Side-chain chemistry at a nanobody interface with a bacterial Toprim domain-containing protein

Starting nanobody: EVQLVESGGGLVQAGGSLRLSCVASGISVGINLLAWYRQPPGNERDWVATIFKGLIDYADSVKGRFTVSRDNAKNTLYLQMNSLEPEDTATYYCWDDENNIWGQGTLVTVSS

Target, a bacterial Toprim domain-containing protein: MAIVNKVIIVEGKSDKKRVQQVIAEPVNIICTHGTMSIDKLDDMIESLYDKQVFVLADSDDEGDRIRNWFKRYLSESEHIFIDKTYCQVANCPKQYLAHVLSKHGFTCKKETPLLPNINNERLVLVNE

Modelled complex:
Amino acid sequence: MAIVNKVIIVEGKSDKKRVQQVIAEPVNIICTHGTMSIDKLDDMIESLYDKQVFVLADSDDEGDRIRNWFKRYLSESEHIFIDKTYCQVANCPKQYLAHVLSKHGFTCKKETPLLPNINNERLVLVNE
Amino acid sequence: EVQLVESGGGLVQAGGSLRLSCVASGISVGINLLAWYRQPPGNERDWVATIFKGLIDYADSVKGRFTVSRDNAKNTLYLQMNSLEPEDTATYYCWDDENNIWGQGTLVTVSS
């Protein structure tokens, strides 16, 4: 069994599946399933000992609760943000998610060149 | 089966205009992230533009000259190319991010 030092925390199974489609290195992906009980939090902390932890949650109330918990109880965790005007984690285009994860030091599957301006605040809305 | 079919390429004089089409099947142009790429003769494929929902972005080399649009009813993506330059000569491809599928390409030749 390979030693996995990086952990990504996501909200649910569809988020995990989307990340798995993009990541090209060993990573442990843990789902909170939208609910954080005290017993599950204690177990989670024990499993995260000496791991490099990244929190990848949507920019909504549920994601904020998860982020705030990790900020309080695992302050070393790094937080990855997805622009909610663009997508949520589970339906995020693969190339955009790869771009975001690469900024946080992940090796991602090589498909096409990264989209240079997806995270750019100069988004232009046009008729479909 | 996901399929993308480009058309509209041809020979055009510098300063001219051309509109490319990419007809999609198996996916929706209103849902998927789609992009235009081009491959100049003897060179690597270069990114041109991307569209996802209401978001559109362009390579610096084509900003202000190229416009991406789509027709959801025809499930078709367009690339309007104006003020064409000889360096725009390339085979143009549309690409679907979800399935990593390319079209067959359509050749654009810009003469001086």
């Amino acid at each position: 069994m390979a030693i996995v030092n990086k952990v990504i925390i996501v909200e649910g199974k569809s988020d995990k599946k989307r990340v798995q489609q993009v990541i090209a290195e060993p990573v442990n992906i843990i789902c909170t399933h939208g609910t954080m009980s005290i017993d599950k939090l204690d177990d989670m902390i024990e499993s995260l000992y000496d791991k490099q932890v990244f929190v990848l949650a949507d920019s909504d109330d549920e994601g904020d609760r998860i982020r705030n918990w990790f900020k309080r109880y695992l302050s070393e965790s790094e937080h990855i943000f997805i622009d909610k005007t663009y997508c949520q984690v589970a339906n995020c285009p693969k190339q955009y998610l790869a771009h975001v994860l690469s900024k946080h030091g992940f090796t991602c599957k090589k498909e096409t060149p990264l989209l240079p301006n997806i995270n750019n605040e100069r988004l232009v809305l046009v008729n479909e | 089966e996901v399929q993308l079919v480009e058309s509209g390429g041809g020979l055009v004089q510098a300063g001219g205009s051309l509109r490319l089409s990419c007809v999609a099947s198996g996916i929706s142009v209103g849902i998927n992230l789609l992009a235009w790429y081009r491959q100049p003769p003897g060179n690597e494929r270069d990114w041109v533009a991307t569209i996802f929902k209401g978001l559109i972005d362009y390579a610096d080399s084509v900003k202000g000259r190229f416009t991406v649009s789509r027709d959801n009813a025809k499930n078709t993506l367009y690339l309007q190319m104006n003020s064409l330059e000889p360096e725009d000569t390339a085979t143009y491809y549309c690409w679907d991010d979800e399935n990593n599928i390319w079209g067959q390409g359509t050749l654009v030749t810009v003469s001086s």

The starting nanobody had no reliably modelled position on the target, and it served as the current lead until a variant surpassed it. All structures and binding outcomes described here were computed predictions, with nothing measured. Residues are numbered sequentially along each chain, without an antibody numbering scheme. Every mutation was in the binder's CDR loops.

Trial 1. Valine went in place of Leu33 (CDR1), alanine in place of Leu55 (CDR2) and leucine in place of Glu98 (CDR3). None of the old residues had assignable contacts. The interface was predicted to become weaker. The variant also lacked a dependable pose, so no contact explained the decline, and the starting design remained the current lead.

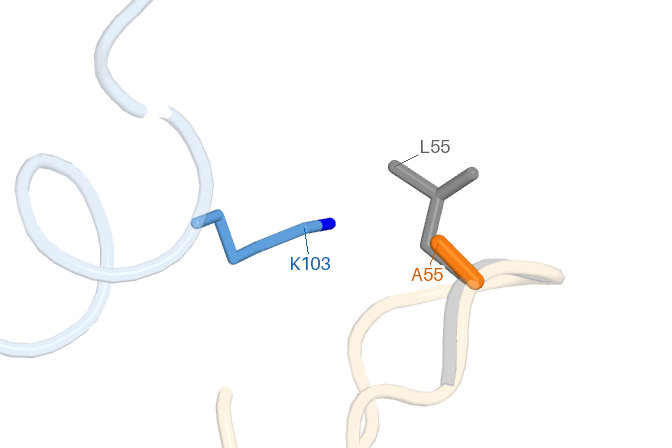
Alanine in place of binder Leu55, shown with target Lys103; close-ups have the old side chain in gray, the new in orange and target residues in blue. Only one of the repeated predictions is pictured each time, with dashes for its possible hydrogen bonds; a bond that most other predictions lack is treated as absent in the text.

Trial 2. CDR2, still without known partners, received tryptophan in place of Phe52, tryptophan in place of Asp57 and leucine in place of Tyr58. Predicted affinity increased, and this variant became the current lead. A defined pose emerged: Trp52 lay against target Tyr86, Cys87, Pro93 and Tyr96, Trp57 met target Tyr96 and Leu115, and Leu58 grazed target Glu121. Broad rings plausibly suited this largely nonpolar surface, though no single mutation could be credited.

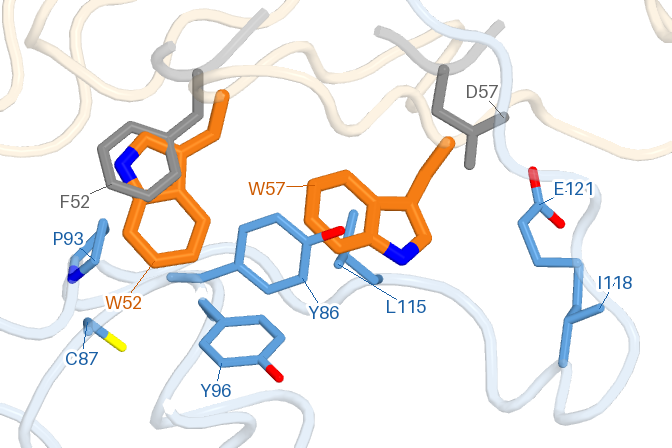
Tryptophans in place of binder Phe52 and Asp57, with target residues including Tyr86, Pro93, Tyr96 and Leu115.

Trial 3. Histidine went in place of Ala35 (CDR1), phenylalanine in place of Trp57 and arginine in place of Asn100 (CDR3). Ala35 had brushed target Gln95, Trp57 had rested on target Tyr96 and Leu115, and Asn100 had skimmed target Glu111. Predicted binding was greatly diminished, and the variant was dropped. Its placement became uncertain. Crowding at 35 or a smaller ring at 57 could have contributed.

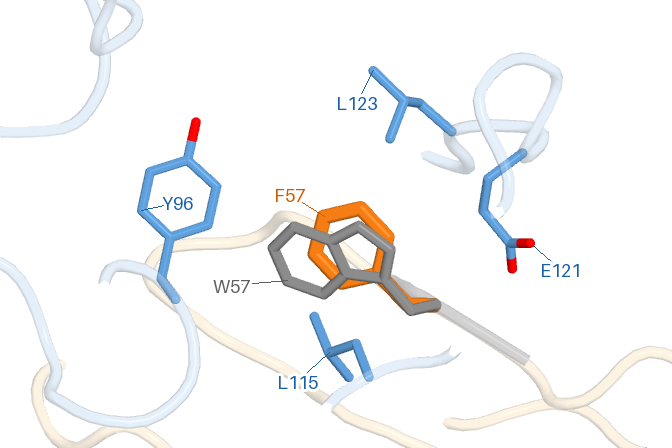
Phenylalanine in place of binder Trp57, with target Tyr96, Leu115, Glu121 and Leu123.

Trial 4. Isoleucine went in place of Trp52, proline in place of Gly54 and valine in place of Leu55. Trp52 had covered the target's Tyr86 and Pro93 patch, Gly54 had just reached target Val124, and Leu55 had leaned on target Tyr86. The sequence was predicted to bind far more loosely and was discarded. No reliable pose remained, perhaps because smaller side chains covered Tyr86 poorly or proline strained the loop.

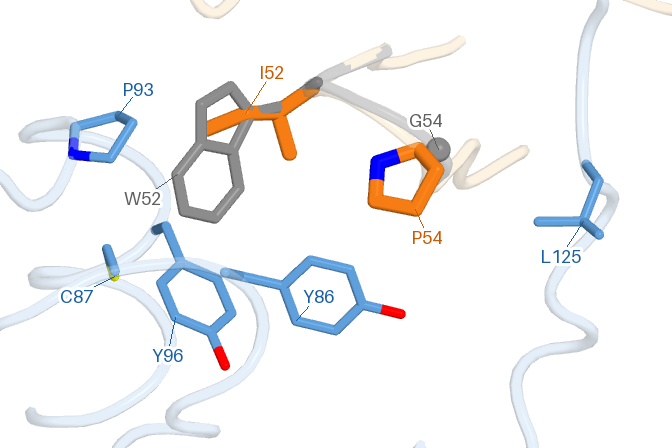
Isoleucine in place of binder Trp52 and proline in place of Gly54, with target Tyr86, Cys87, Pro93, Tyr96 and Leu125.

Trial 5. The only mutation was lysine in place of Trp52, whose ring had contacted target Tyr86, Cys87, Pro93 and Tyr96. The variant was predicted to bind much less strongly than the current lead, which was kept. It could no longer be positioned with confidence. A flexible, charged chain probably made a poor substitute for a flat ring against tyrosine and proline.

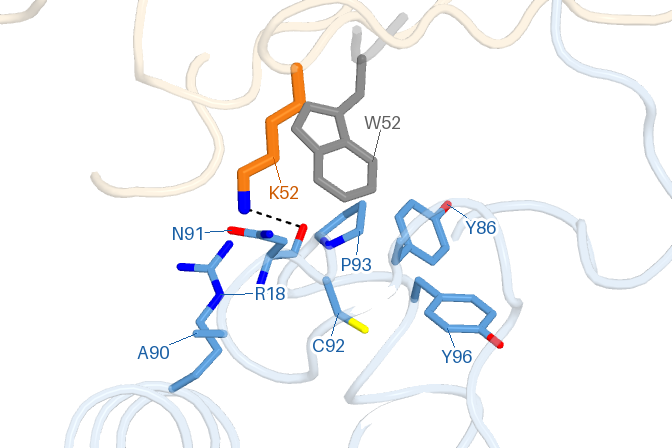
Lysine in place of binder Trp52, with target residues including Tyr86, Pro93 and Tyr96.

Trial 6. Isoleucine went in place of Asn100, which had only grazed target Glu111. The predicted interface became neither appreciably stronger nor weaker, so the current lead stood. Ile100 settled against target Glu111 and Thr112, and the pose shifted, bringing binder Trp102 onto target Pro113. However, binder Trp52 left target Tyr96, binder Ile56 left target Val124, and binder Lys53 lost its hydrogen bond to the target's Tyr86 backbone. Gains and losses apparently cancelled.

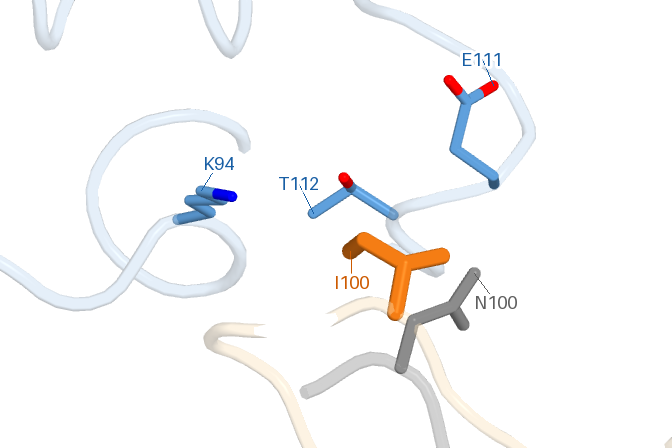
Isoleucine in place of binder Asn100, with target Lys94, Glu111 and Thr112.

Trial 7. Tyrosine went in place of Gly54, which had made marginal contact with target Val124. Predicted affinity was roughly maintained, and the mutation was not carried forward. The new ring lay against target Tyr86. Binder Trp52 and Leu55 already contacted that residue in the current lead, so further coverage may have added little.

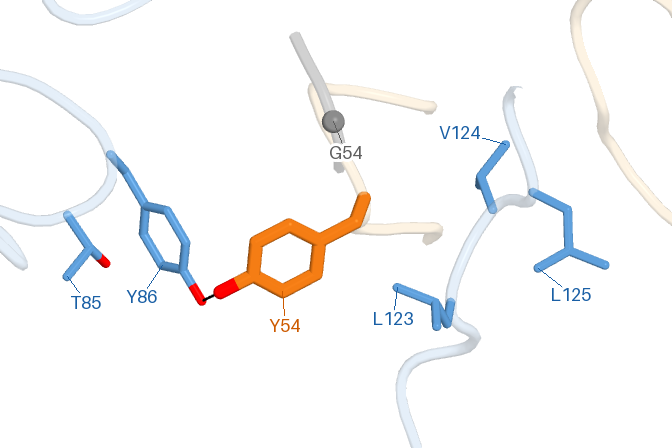
Tyrosine in place of binder Gly54, with target residues including Tyr86 and Val124.

Trial 8. Phenylalanine went in place of Leu33, arginine in place of Trp57 and tyrosine in place of Leu58. Leu33 had pressed against target Pro93 and Gln95, Trp57 against target Tyr96 and Leu115, and Leu58 had brushed target Glu121. Modelled binding was sharply diminished, and the variant was set aside. No trustworthy pose was found. Putting a charge beside nonpolar Leu115 was one possible cause, but the mutations could not be separated here.

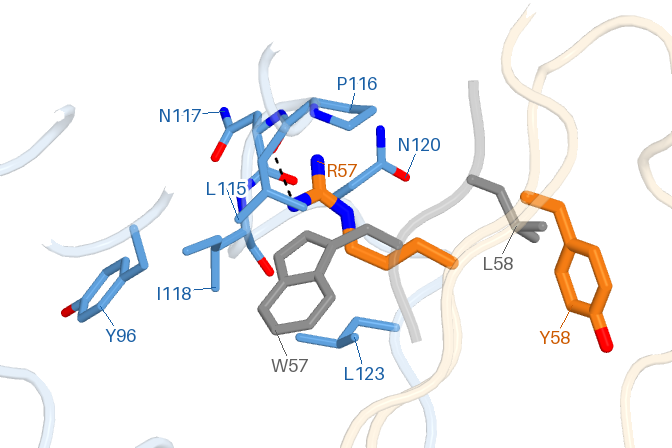
Arginine in place of binder Trp57 and tyrosine in place of Leu58, with target residues including Tyr96, Leu115, Pro116 and Ile118.

Trial 9. Tyrosine in place of Leu58, the light contact with target Glu121, was then tested alone. The sequence was predicted to bind about as tightly as the current lead, which stayed. Tyr58 just reached target Pro116, while packing was lost between binder Trp95 and target Pro113, and between binder Asp97 and target Gln95. Position 58 seemed peripheral, which pointed to positions 33 or 57 as the source of the loss in trial 8.

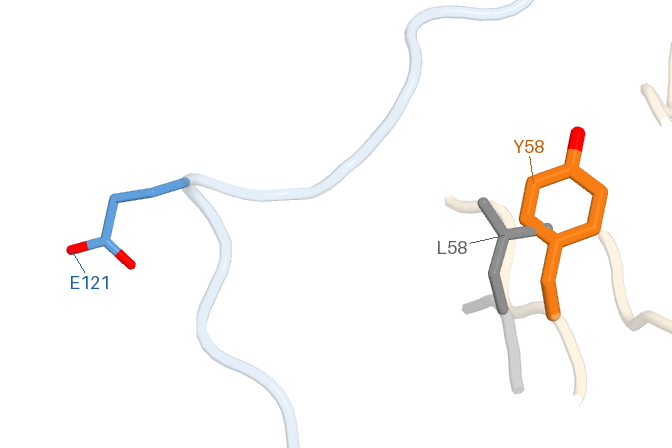
Tyrosine in place of binder Leu58, with target Glu121.

Trial 10. Isoleucine went in place of Leu33, which had sat against target Pro93 and Gln95. The variant was predicted to bind far less strongly and was not kept. It had no dependable pose. These two side chains are isomers, so shape probably mattered: isoleucine branches next to the backbone and may have fitted poorly against the proline.

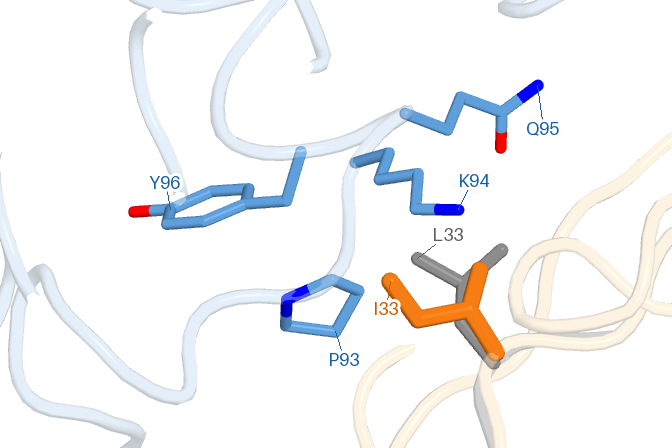
Isoleucine in place of binder Leu33, with target Pro93, Lys94, Gln95 and Tyr96.

Trial 11. Asparagine went in place of Leu33, glutamate in place of Leu58 and tyrosine in place of Asn100. Leu33 had contacted target Pro93 and Gln95, while the other two had skimmed target Glu121 and Glu111, respectively. The interface was predicted to become much weaker, leaving the current lead unchanged. The pose was unresolved. Lost nonpolar contact with Pro93 and repulsion from Glu121 were both plausible causes.

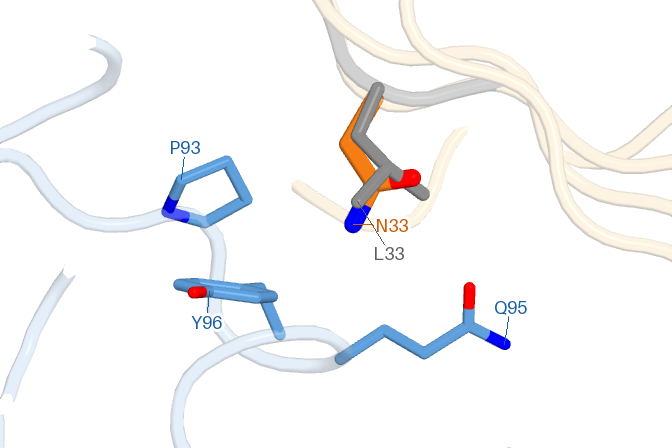
Asparagine in place of binder Leu33, with target Pro93, Gln95 and Tyr96.

Trial 12. Isoleucine went in place of Leu33, valine in place of Ile56 (CDR2) and glycine in place of Asp97 (CDR3). Leu33 had met target Pro93 and Gln95, and Ile56 target Val124. Asp97 had nestled against target Pro93, Lys94 and Gln95, hydrogen bonding to the backbone of the last two. Predicted affinity decreased steeply, and the variant was dropped. No clear pose survived. Aspartate can cap exposed backbone amides at the start of a helix, which glycine cannot, but Ile33 alone had already caused a large loss.

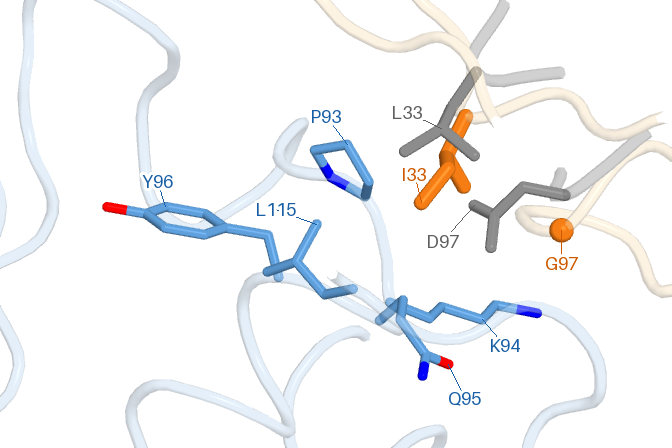
Glycine in place of binder Asp97 and isoleucine in place of Leu33, with target residues including Pro93, Lys94 and Gln95.

Trial 13. Tyrosine went in place of Ala35, methionine in place of Trp52 and lysine in place of Trp57. Ala35 had grazed target Gln95, and the tryptophans together had covered target Tyr86, Cys87, Pro93, Tyr96 and Leu115. Computed binding was greatly diminished, and the current lead was retained. The variant could not be placed reliably, possibly because both rings were gone or because tyrosine crowded position 35.

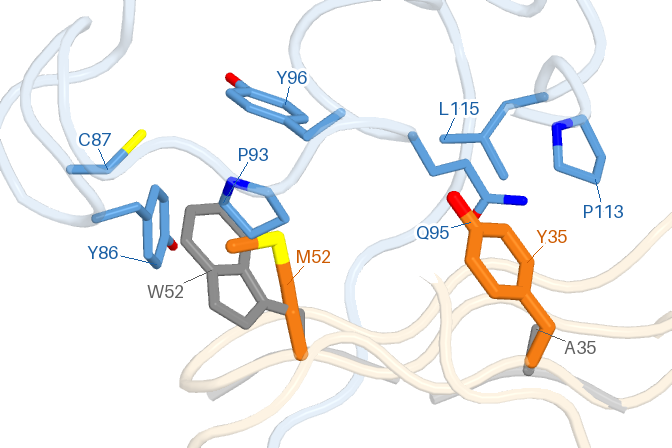
Methionine in place of binder Trp52 and tyrosine in place of Ala35, with target residues including Tyr86, Pro93, Gln95 and Tyr96.

Trial 14. Phenylalanine went in place of Trp52, arginine in place of Ile56 and isoleucine in place of Asn100. The old residues had touched the target's Tyr86 and Pro93 patch, Val124 and, faintly, Glu111, respectively. The sequence was predicted to bind more tightly and became the current lead. In a shifted pose, Phe52 held target Tyr86 and Pro93, Arg56 reached target Glu128, and Ile100 rested on target Glu111. Arginine plausibly suited the target's acidic C-terminus, although its contribution was not isolated.

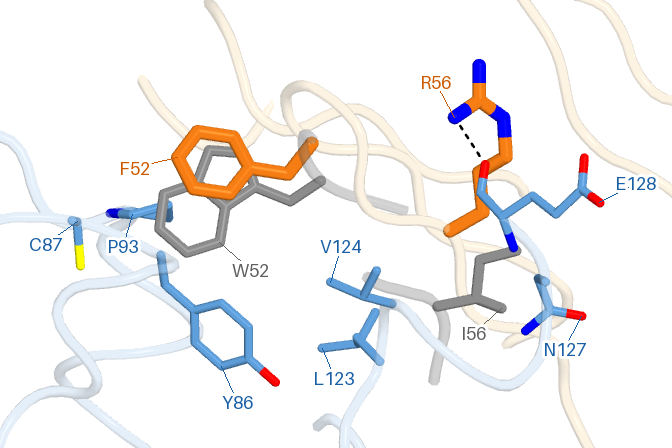
Phenylalanine in place of binder Trp52 and arginine in place of Ile56, with target residues including Tyr86, Pro93, Val124 and Glu128.

Trial 15. Glutamine went in place of Phe52, which had lain against target Tyr86 and Pro93. The variant was predicted to bind much less strongly than the current lead and was discarded. Its pose was indeterminate. Together with the lysine result, this suggested that the patch favored an aromatic face over a flexible polar chain.

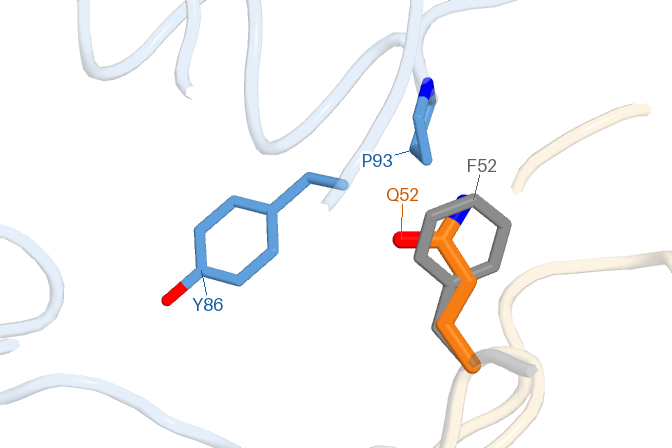
Glutamine in place of binder Phe52, with target Tyr86 and Pro93.

Trial 16. Tryptophan went in place of Leu33, which by then packed only against target Pro93. The interface was predicted to become far stronger, and this variant became the current lead. Trp33 kept Pro93, extended to target Leu115 and hydrogen bonded to target Gln95. The indole probably succeeded by combining a wide nonpolar face with a hydrogen bond donor, a pairing no other residue tried there offered.

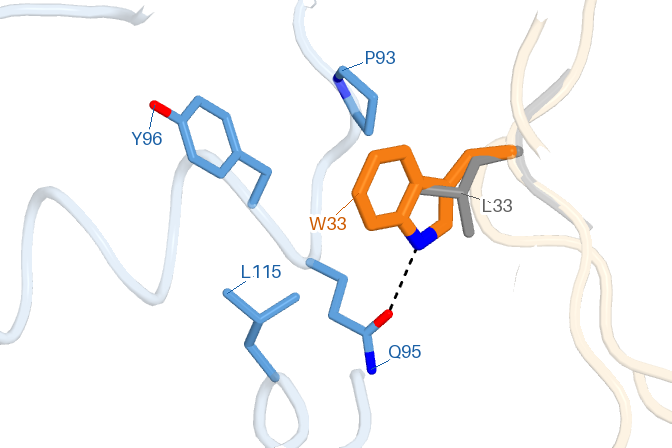
Tryptophan in place of binder Leu33, with target Pro93, Gln95, Tyr96 and Leu115.

Trial 17. Tryptophan went in place of Phe52, threonine in place of Arg56 and arginine in place of Trp57. Phe52 had contacted target Tyr86 and Pro93, Arg56 now formed a salt bridge with target Glu128, and Trp57 lay against target Tyr86, Ile118 and Leu123. Predicted affinity decreased greatly, and the current lead stood. The pose moved: Trp52 met target Tyr86, Asn91 and Leu125, Thr56 made a backbone-to-backbone hydrogen bond with target Val126, and Arg57 bonded to the target's Glu121 backbone. Binder Thr50, Leu55 and Arg57 gathered on target Leu125. These additions apparently could not repay the lost salt bridge and Trp57 packing, or the broken links from binder Trp33, Tyr37 and Lys53 to target Gln95, Pro113 and Tyr86, respectively.

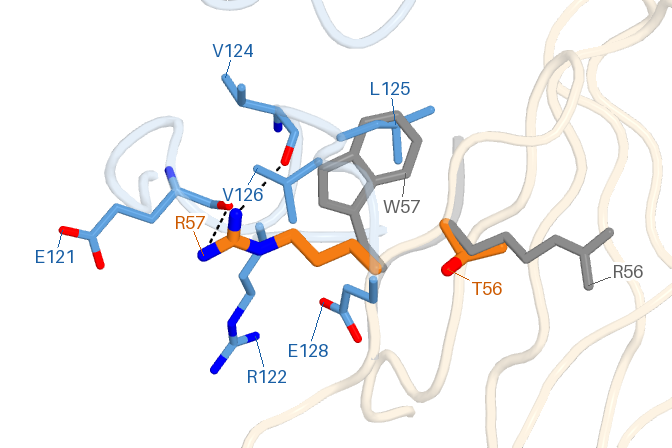
Arginine in place of binder Trp57 and threonine in place of Arg56, with target residues including Glu121, Leu125, Val126 and Glu128.

The best design overall came from trial 16. It had a confidently modelled interface and far better predicted binding than the start, from which it differed by Trp33, Arg56, Trp57, Leu58 and Ile100.

Final nanobody: EVQLVESGGGLVQAGGSLRLSCVASGISVGINWLAWYRQPPGNERDWVATIFKGLRWLADSVKGRFTVSRDNAKNTLYLQMNSLEPEDTATYYCWDDENIIWGQGTLVTVSS

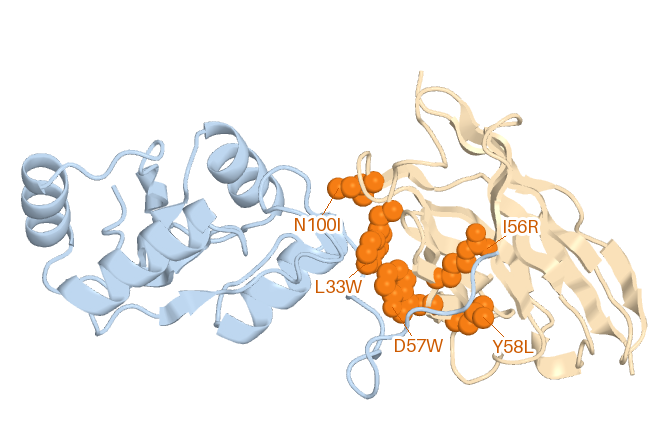
The final complex, with the target in pale blue, the binder in pale orange and side chains that differ from the start as orange spheres.

Against this target, the predictions favored aromatic coverage of a mostly loop-built surface. The clearest preferences were tryptophan at binder position 33, spanning target Pro93, Gln95 and Leu115, and an aromatic ring at 52, against target Tyr86 and Pro93. Tryptophan at 57, on target Tyr86, Ile118 and Leu123, also appeared valuable, though it was never changed alone. Binder Tyr37, Trp95 and Trp102 surrounded target Pro113, and binder Trp47 covered target Pro116 and Ile118.

Polar contacts completed the favored model. Binder Asp97 hydrogen bonded to the helical backbone at target Lys94 and Gln95, and binder Lys53 to the backbone of target Tyr86. Binder Arg56, Lys63 and Glu98 formed salt bridges with target Glu128, Glu121 and Arg18, respectively, although binder Asp60 remained near the like-charged target Glu121. Binder positions 54, 58 and 100 tolerated the single mutations tried, without clear gain.

The predictions argued against isoleucine at binder position 33 and lysine or glutamine at 52. Less certainly, since these came only in combinations, they disfavored bulky residues at 35, positive charge at 57 and removal of Asp97.